# Designing a minibinder against ribonuclease VapC

An arginine on one helix of ribonuclease VapC offers a binder a positive charge, a long side chain to lie against and a backbone to hydrogen-bond with. Our 91-residue minibinder starts out wrapped around it. All structures and outcomes here come from computation, with nothing measured experimentally.

Target sequence: MKYLLDTSWAIHYLRGEERVVKKLLSLREEGLATSIITLAELYEGVFRSINPVLAEEALKDFLMGISILGIDEEVCKIFGRERARLRKLGKPIGDLDLLIASTCLRYDLTLLSDNIKEFERVENLKIFKGA

Starting binder: MKKKIDLSKIKTAEEMIEAMKEMAEELKESFSVYFVEVDGEKYKIDDQGNVWKGGKQVLSNKDASEYDKLPEEVRKAYEEFLELLVEHYNQ

Computed backbone of the complex, before any changes:
């Protein structure tokens, strides 16, 4: 398990964006995870779709073979430490994004996201920089 | 300012694809899909106008030329999905 995708990449996949679909298919053998936070955000997307039953089916198909990582005490500790640091620097990041980043740090995973500039504020976070 | 889409002016595969792409620009964290099964094979139509058969893209939203090669049932589903998307978008 080497990569964690965030909500931005999950939505792009579910919407069929070719760059993301092809990249995730190529990385599948190296191990893909996502955060329970991303799953929560994706269910908002499901219930905003024109047909939530079909959208949930697509979501479940996408999640097959992807590990869903929860928030344990270590994720909480990383989150609290980093949030305090970023607030002192005047560079806060959204709480849901910081939980996703903290999950990456907890499991030593490389983040797949389109929101690179925001996530670059997080200390020690590995971010995929593919073209 | 969201402009409404007039379904009666959409005639060609190229126009259907462009309408889906325009509506998709208003989507942020939502996604809509449509499924159809033909001879035991499941097709997925995404809200950006691509069609997938399993993990293989059988219609790209960048090239309408493959639309007429899709099974008739898939093309019918594509038009149904477009109608649903337009109705939802125009509300």
């Amino acid at each position: 398990m080497k990569y964690l995708l965030d909500t931005s990449w999950a939505i792009h996949y579910l919407r069929g964006e070719e760059r993301v679909v092809k990249k995730l298919l190529s990385l599948r053998e190296e191990g893909l995870a996502t955060s329970i936070i991303t799953l929560a955000e994706l269910y908002e997307g499901v219930f905003r779709s024109i047909n939530p039953v079909l959208a949930e089916e697509a979501l479940k198909d996408f999640l097959m073979g992807i590990s869903i990582l929860g928030i344990d005490e270590e994720v909480c500790k990383i989150f609290g430490r980093e949030r305090a640091r970023l607030r002192k620097l005047g560079k806060p990041i959204g709480d849901l994004d910081l939980l996703i980043a903290s999950t990456c740090l907890r499991y030593d995973l490389t983040l797949l996201s389109d929101n690179i500039k925001e996530f670059e504020r997080v200390e020690n976070l590995k971010i995929f920089k593919g073209a | 300012m969201k402009k409404k889409i007039d379904l009666s002016k959409i005639k060609t595969a190229e126009e259907m694809i462009e309408a889906m792409k325009e509506m998709a620009e208003e989507l942020k964290e939502s996604f809509s899909v449509y499924f159809v099964e033909v001879d035991g094979e499941k097709y997925k139509i995404d809200d950006q106008g691509n069609v997938w058969k399993g993990g293989k893209q059988v219609l790209s939203n960048k090239d309408a030329s493959e639309y007429d090669k899709l099974p008739e049932e898939v093309r019918k589903a594509y038009e149904e999905f477009l109608e649903l998307l337009v109705e939802h978008y125009n509300q």

That arginine is target R15. Each mutant is built on and compared with the reference, the best design so far.

## L27I+K28Y+F31N+F35N

Would L27I+K28Y+F31N+F35N likely compromise the binder's hold? Yes, severely, with no reliable pose predicted. In the reference, loop residue F31 nestles among target I11, L14, V46 and A55, while strand residue F35 covers target L54 and A58. Polar asparagines probably suit these greasy surfaces poorly, though no replacement is isolated.

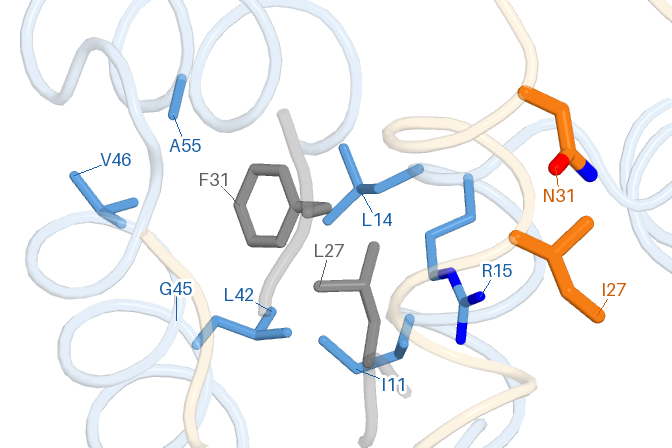
F31N and L27I, laid onto the earlier pose near target I11, L14, R15 and V46, with old side chains gray, new ones orange and target residues blue. Each close-up shows one of several predicted models, with close polar atoms joined by dashes; the text goes by what most predictions agree on, which may be fewer bonds.

## E29N+S30A+S32D

Is binding enhanced by E29N+S30A+S32D? Yes, in the prediction, and this becomes the reference. As the pose shifts, loop residue 29 goes from grazing the target to hydrogen-bonding with its E44, where glutamate would face a like charge. A30 trades serine's bond to target G45 for a backbone bond to R15 and packing on R48. D32 keeps the bond to target I50's backbone.

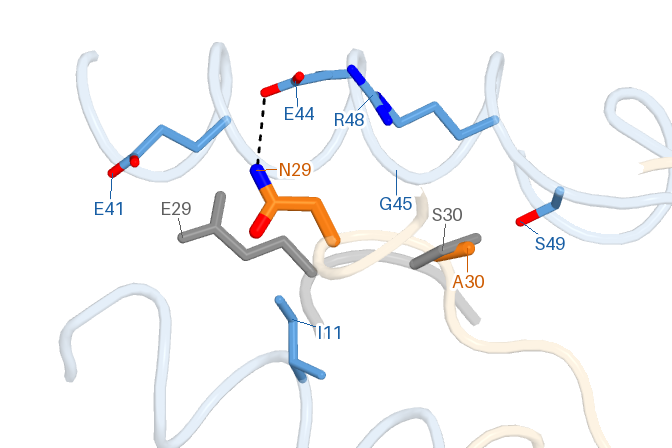
S30A and E29N near target I11, E44, G45 and R48.

## G55E+L84A

Is G55E+L84A a stronger binder than the reference? No, it is predicted to be far weaker, without a trustworthy pose. Loop residue G55 only brushes target E18, and helix residue L84 only brushes target I50, so contacts hardly explain this.

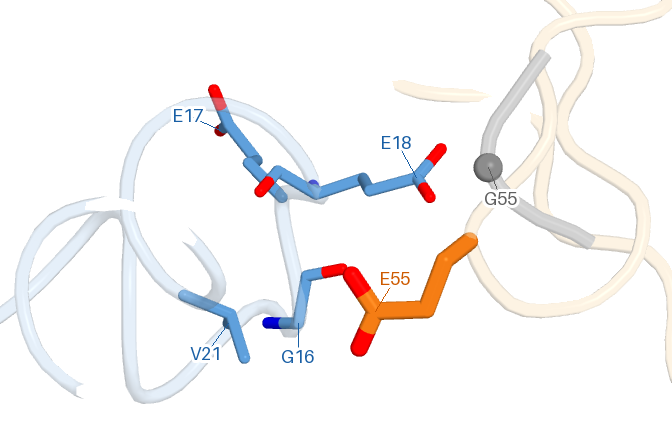
G55E, laid onto the earlier pose near target E17, E18 and V21.

## V33Q+L84F+H88I

Would V33Q+L84F+H88I likely loosen the hold? Yes, greatly, and no dependable pose emerges. In the reference, strand residue V33 rests on target R15, and helix residue H88 bonds to target R48's backbone. Isoleucine's side chain cannot make that bond, one possible cause among several.

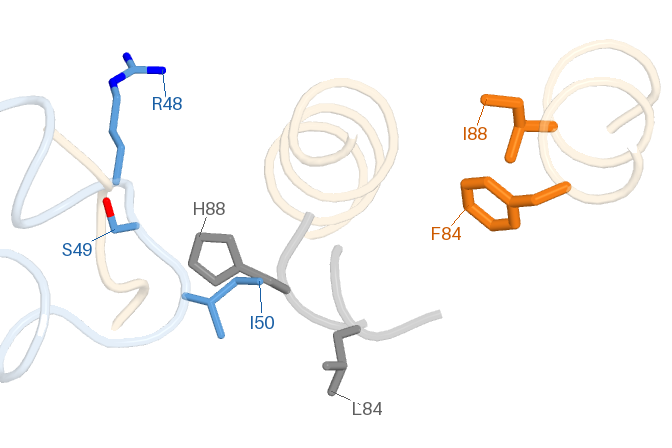
H88I and L84F, laid onto the earlier pose near target R48, S49 and I50.

## D46M+Q48S+G55E+E83K

Does D46M+Q48S+G55E+E83K enhance binding? Yes, predicted binding improves, making this the reference. The pose shifts again. Strand residue D46 sat near like-charged target E17, whereas neutral M46 lies on target R15 and G16. S48 adds a bond to target R15's backbone, and K83 makes no lasting contact. E55 now reaches target L25 and forms a salt bridge with R28, so G55E's earlier result depended on context.

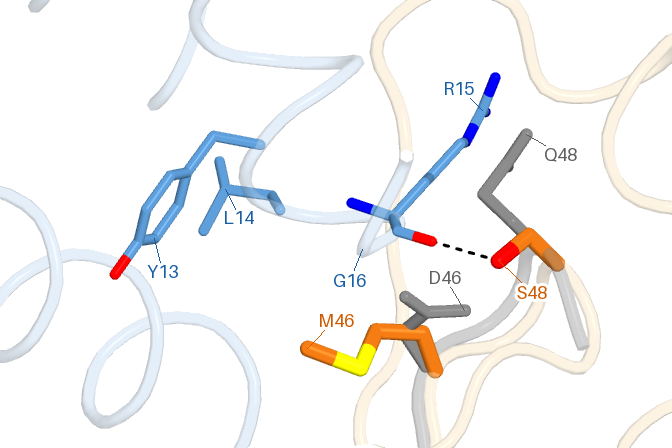
D46M and Q48S near target R15 and G16, with the old binder laid onto the new pose.

## A24T+D32R+F35L+L85K

Is A24T+D32R+F35L+L85K stronger than the reference? No, it is predicted to be much weaker, with no convincing pose. D32 had bonded to the backbone of target I50 and N51, which a long, positive arginine may be unable to copy. The mutant also removes F35's ring and puts a charge near greasy target I50, so the cause stays open.

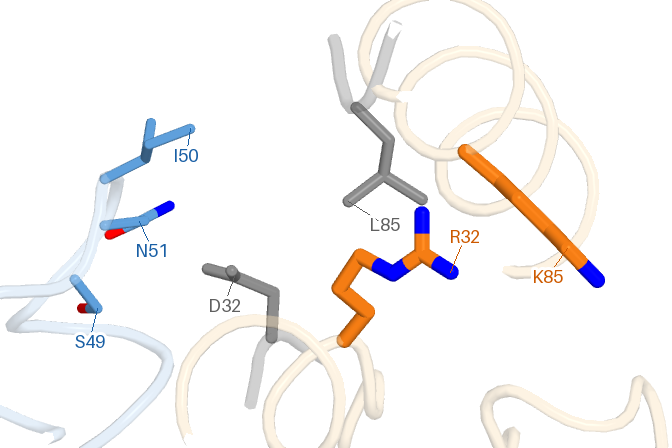
D32R and L85K near target S49, I50 and N51.

## L27V+N29Q+V33I+L85F

Would L27V+N29Q+V33I+L85F likely compromise the hold? Yes, badly. I33 and F85 gain packing on target A58 and I50, but the longer Q29 merely skims target I11, and residue 27's backbone bond moves from target R48 to R15. Binder K44 also loses its salt bridge to target D61. The extra packing apparently cannot compensate.

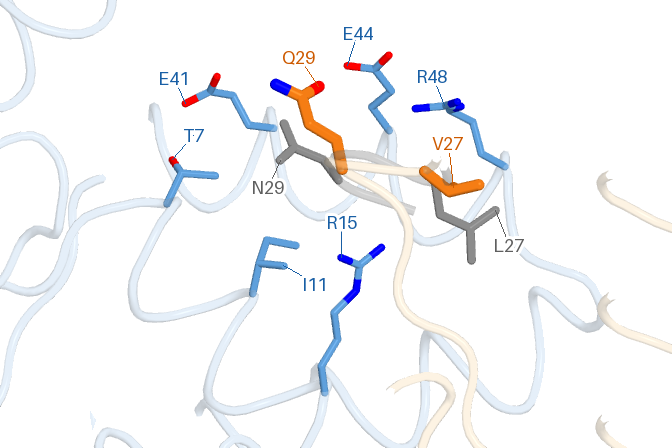
N29Q and L27V near target I11, R15, E44 and R48.

## F35M

Is binding enhanced by F35M? No, the modelled binding is diminished. Phenylalanine lay against target L54 and E57, while methionine finds no stable contact, and binder K44's bridge to target D61 goes too. This lone replacement suggests that a flat, rigid ring suits the helix surface better than a flexible chain.

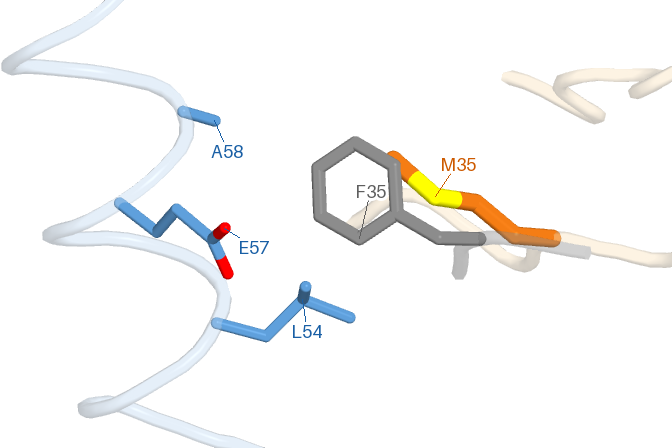
F35M near target L54, E57 and A58.

## K28G

Is K28G a stronger binder than the reference? Yes, it is computed to be stronger and is carried forward. The loop's bond to target R15 uses backbone, so it survives, and binder F31 gains contact with target L59. Glycine may let the loop settle, or remove a positive charge from beside the target's arginines.

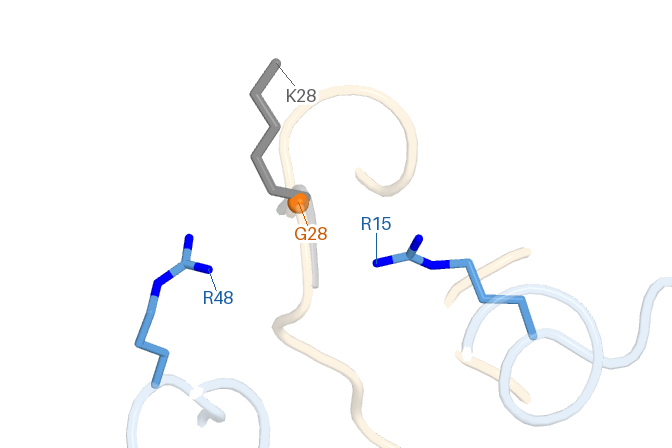
K28G near target R15 and R48.

## A24G+E55D+Q57F

Would A24G+E55D+Q57F likely weaken the hold? Yes, by a wide margin. D55 keeps the charge but loses target L25 and R28, presumably because it is too short. F57 rests on target E18 as glutamine did. G24 still only grazes target R15, though glycine might unsettle the binder's first helix.

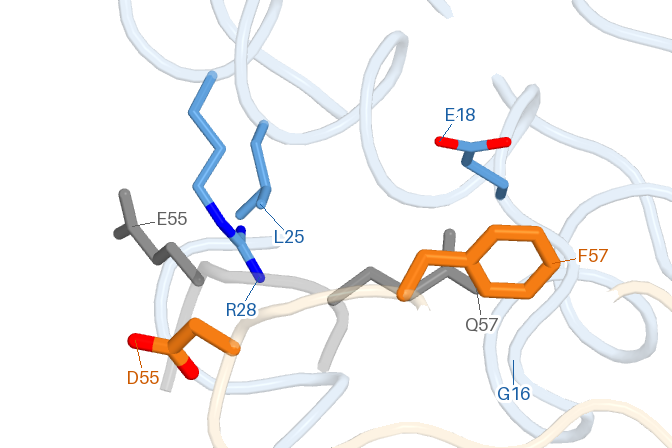
Q57F and E55D near target E18, L25 and R28.

## A24R+G28F+Q57D

Does A24R+G28F+Q57D enhance binding? No, predicted binding falls sharply. R24 gains a salt bridge to target E17 but crowds positive R15, and D57 sets a negative charge beside target E18. F28 retains its backbone bond. Repulsion between like charges is a plausible cause.

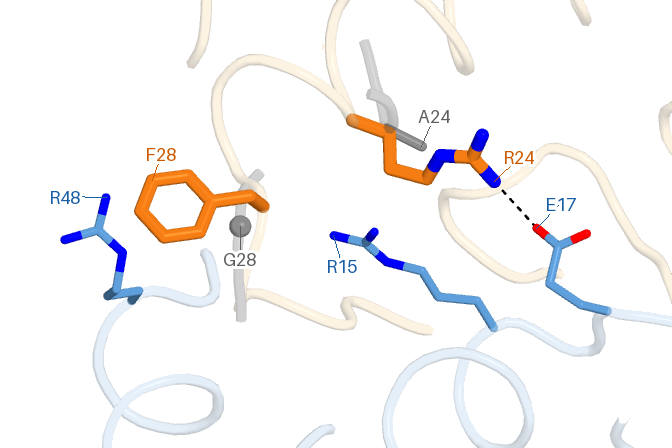
G28F and A24R near target R15, E17 and R48.

## N50Q+N61Y+L84I+L85I

Is N50Q+N61Y+L84I+L85I stronger than the reference? No, it is expected to be weaker. Strand residue N50 bonded to the backbone of target R15 and G16, but the longer Q50 holds only G16. This may outweigh Y61's new bond to target E17 and I84's closer fit against target I50.

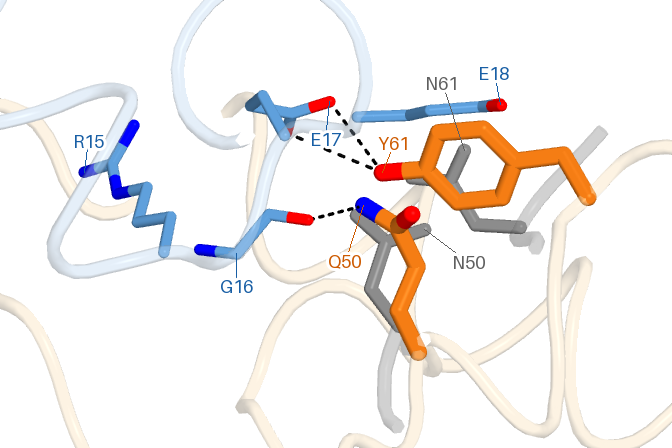
N50Q and N61Y near target R15, G16 and E17.

## K42R+L84I

Would K42R+L84I likely compromise the hold? Unlikely; it would probably tighten, and the mutant becomes the reference. Strand residue R42 preserves the salt bridge to target E57 with a broader charged group. I84 presses on target I50, which leucine only grazed. Either could account for the gain.

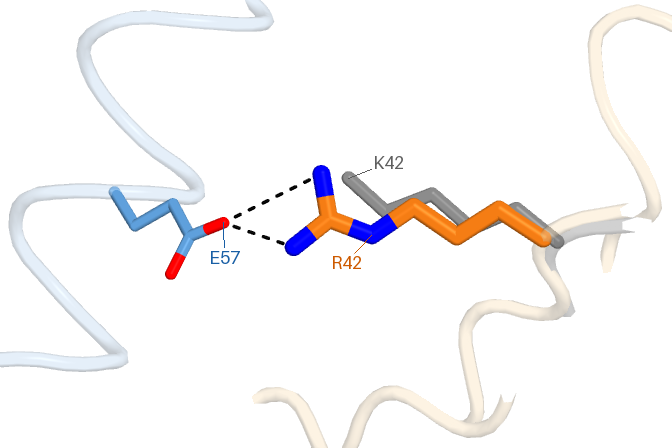
K42R near target E57.

## A24L

Is binding enhanced by A24L? No, the prediction is essentially unaltered, so the reference stays. Leucine reaches from the first helix onto target R15, which alanine scarcely touched, yet this extra contact brings no clear benefit.

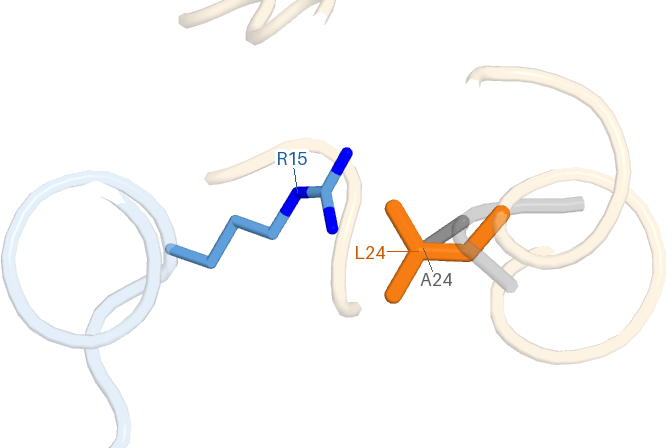
A24L near target R15.

## A24L+E26H+L27A+Y67F

Is A24L+E26H+L27A+Y67F stronger than the reference? Yes, it is predicted to be stronger and takes its place. L24 lies on target R15, A27 keeps the backbone bond to target R48, and H26 and F67 make no persistent contact. Binder N29 gains bonds to target E44 and R48, and F31 reaches target L42. Since A24L alone was neutral, its companions probably matter.

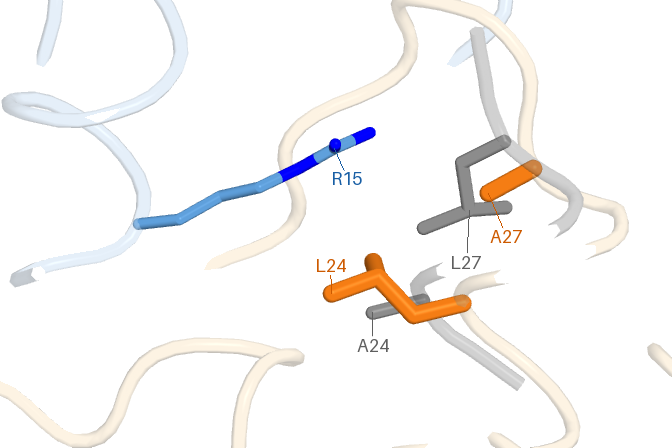
L27A and A24L near target R15.

## N29D+D32N+M46A

Would N29D+D32N+M46A likely loosen the hold? Unlikely; it probably stays about the same, and the reference is kept. D29 gives up its hydrogen bonds and faces like-charged target E44, N32 loses target N51, and A46 loses target G16. Binder F31 also sheds some packing. New contacts, including binder S60's bond to target E18, may offset these losses.

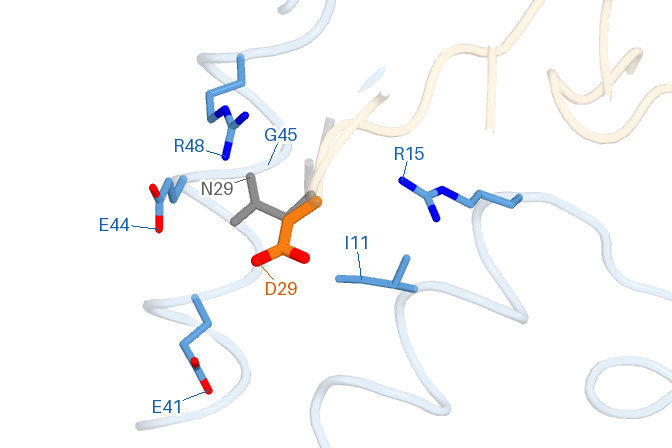
N29D near target I11, E44 and R48.

## L24Y+A30I+L85F+H88R

Does L24Y+A30I+L85F+H88R enhance binding? No, the computed binding is greatly diminished, even though Y24 bonds to target E17, R88 bonds to target R48's backbone, and I30 and F85 add packing. Binder N29 loses its hydrogen bonds, and F31 its backbone bond to target S49. Bulky I30 may disturb the loop, but it is not tested alone.

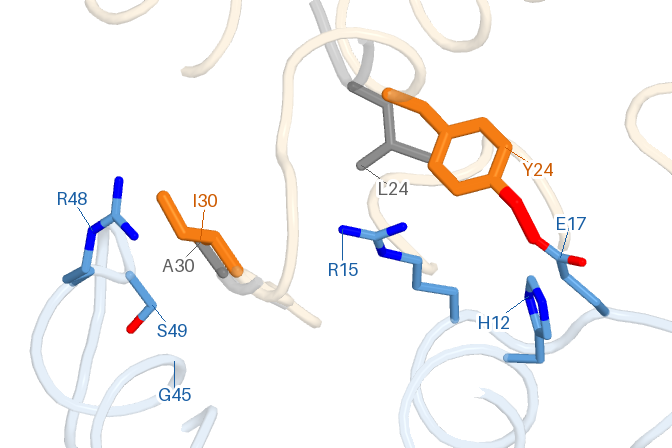
A30I and L24Y near target R15, E17, R48 and S49.

## What VapC wants from a binder

The best design is the one completed by A24L+E26H+L27A+Y67F. It has a confidently modelled interface and is predicted to bind far better than the start.

Final binder: MKKKIDLSKIKTAEEMIEAMKEMLEHAGNAFDVYFVEVDGERYKIMDSGNVWKGEKQVLSNKDASEFDKLPEEVRKAYEEFLKILVEHYNQ

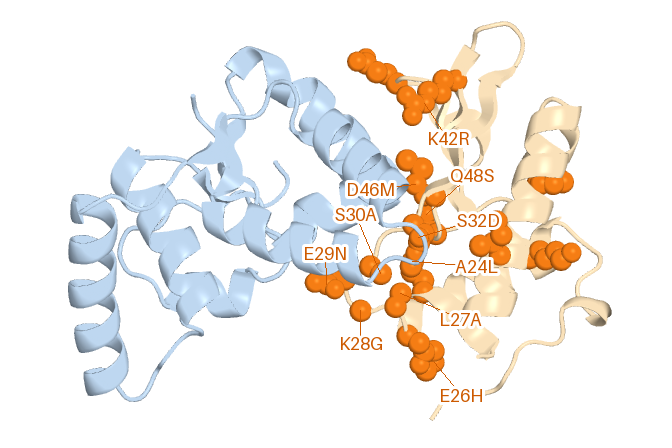
The final complex, with the target pale blue, the binder pale orange and side chains changed from the start as orange spheres.

The predictions favor a binder loop whose small residues, A27, G28 and A30, make backbone bonds to target R15 and R48. Its F31 fills the hydrophobic patch formed by target I11, L14, L42, V46, A55 and L59. Short polar residues flank that ring, though swapping N29 and D32 for their close relatives is tolerated alongside M46A.

On the binder's strands, they favor hydrophobic V33 and aromatic F35 over target L54 and A58. Neutral M46, short polar S48 and N50, and aromatic W52 gather around target R15 and G16. At the edges, long charged side chains fit, with binder R42 facing target E57 and binder E55 facing target R28, while binder H88 covers target I50.

The predictions discourage methionine at binder position 35. Less certainly, because these replacements came in groups, they discourage removing the ring at 31, adding bulk at 28 or 30, lengthening 50, shortening E55 and placing like charges beside target R15 or E18.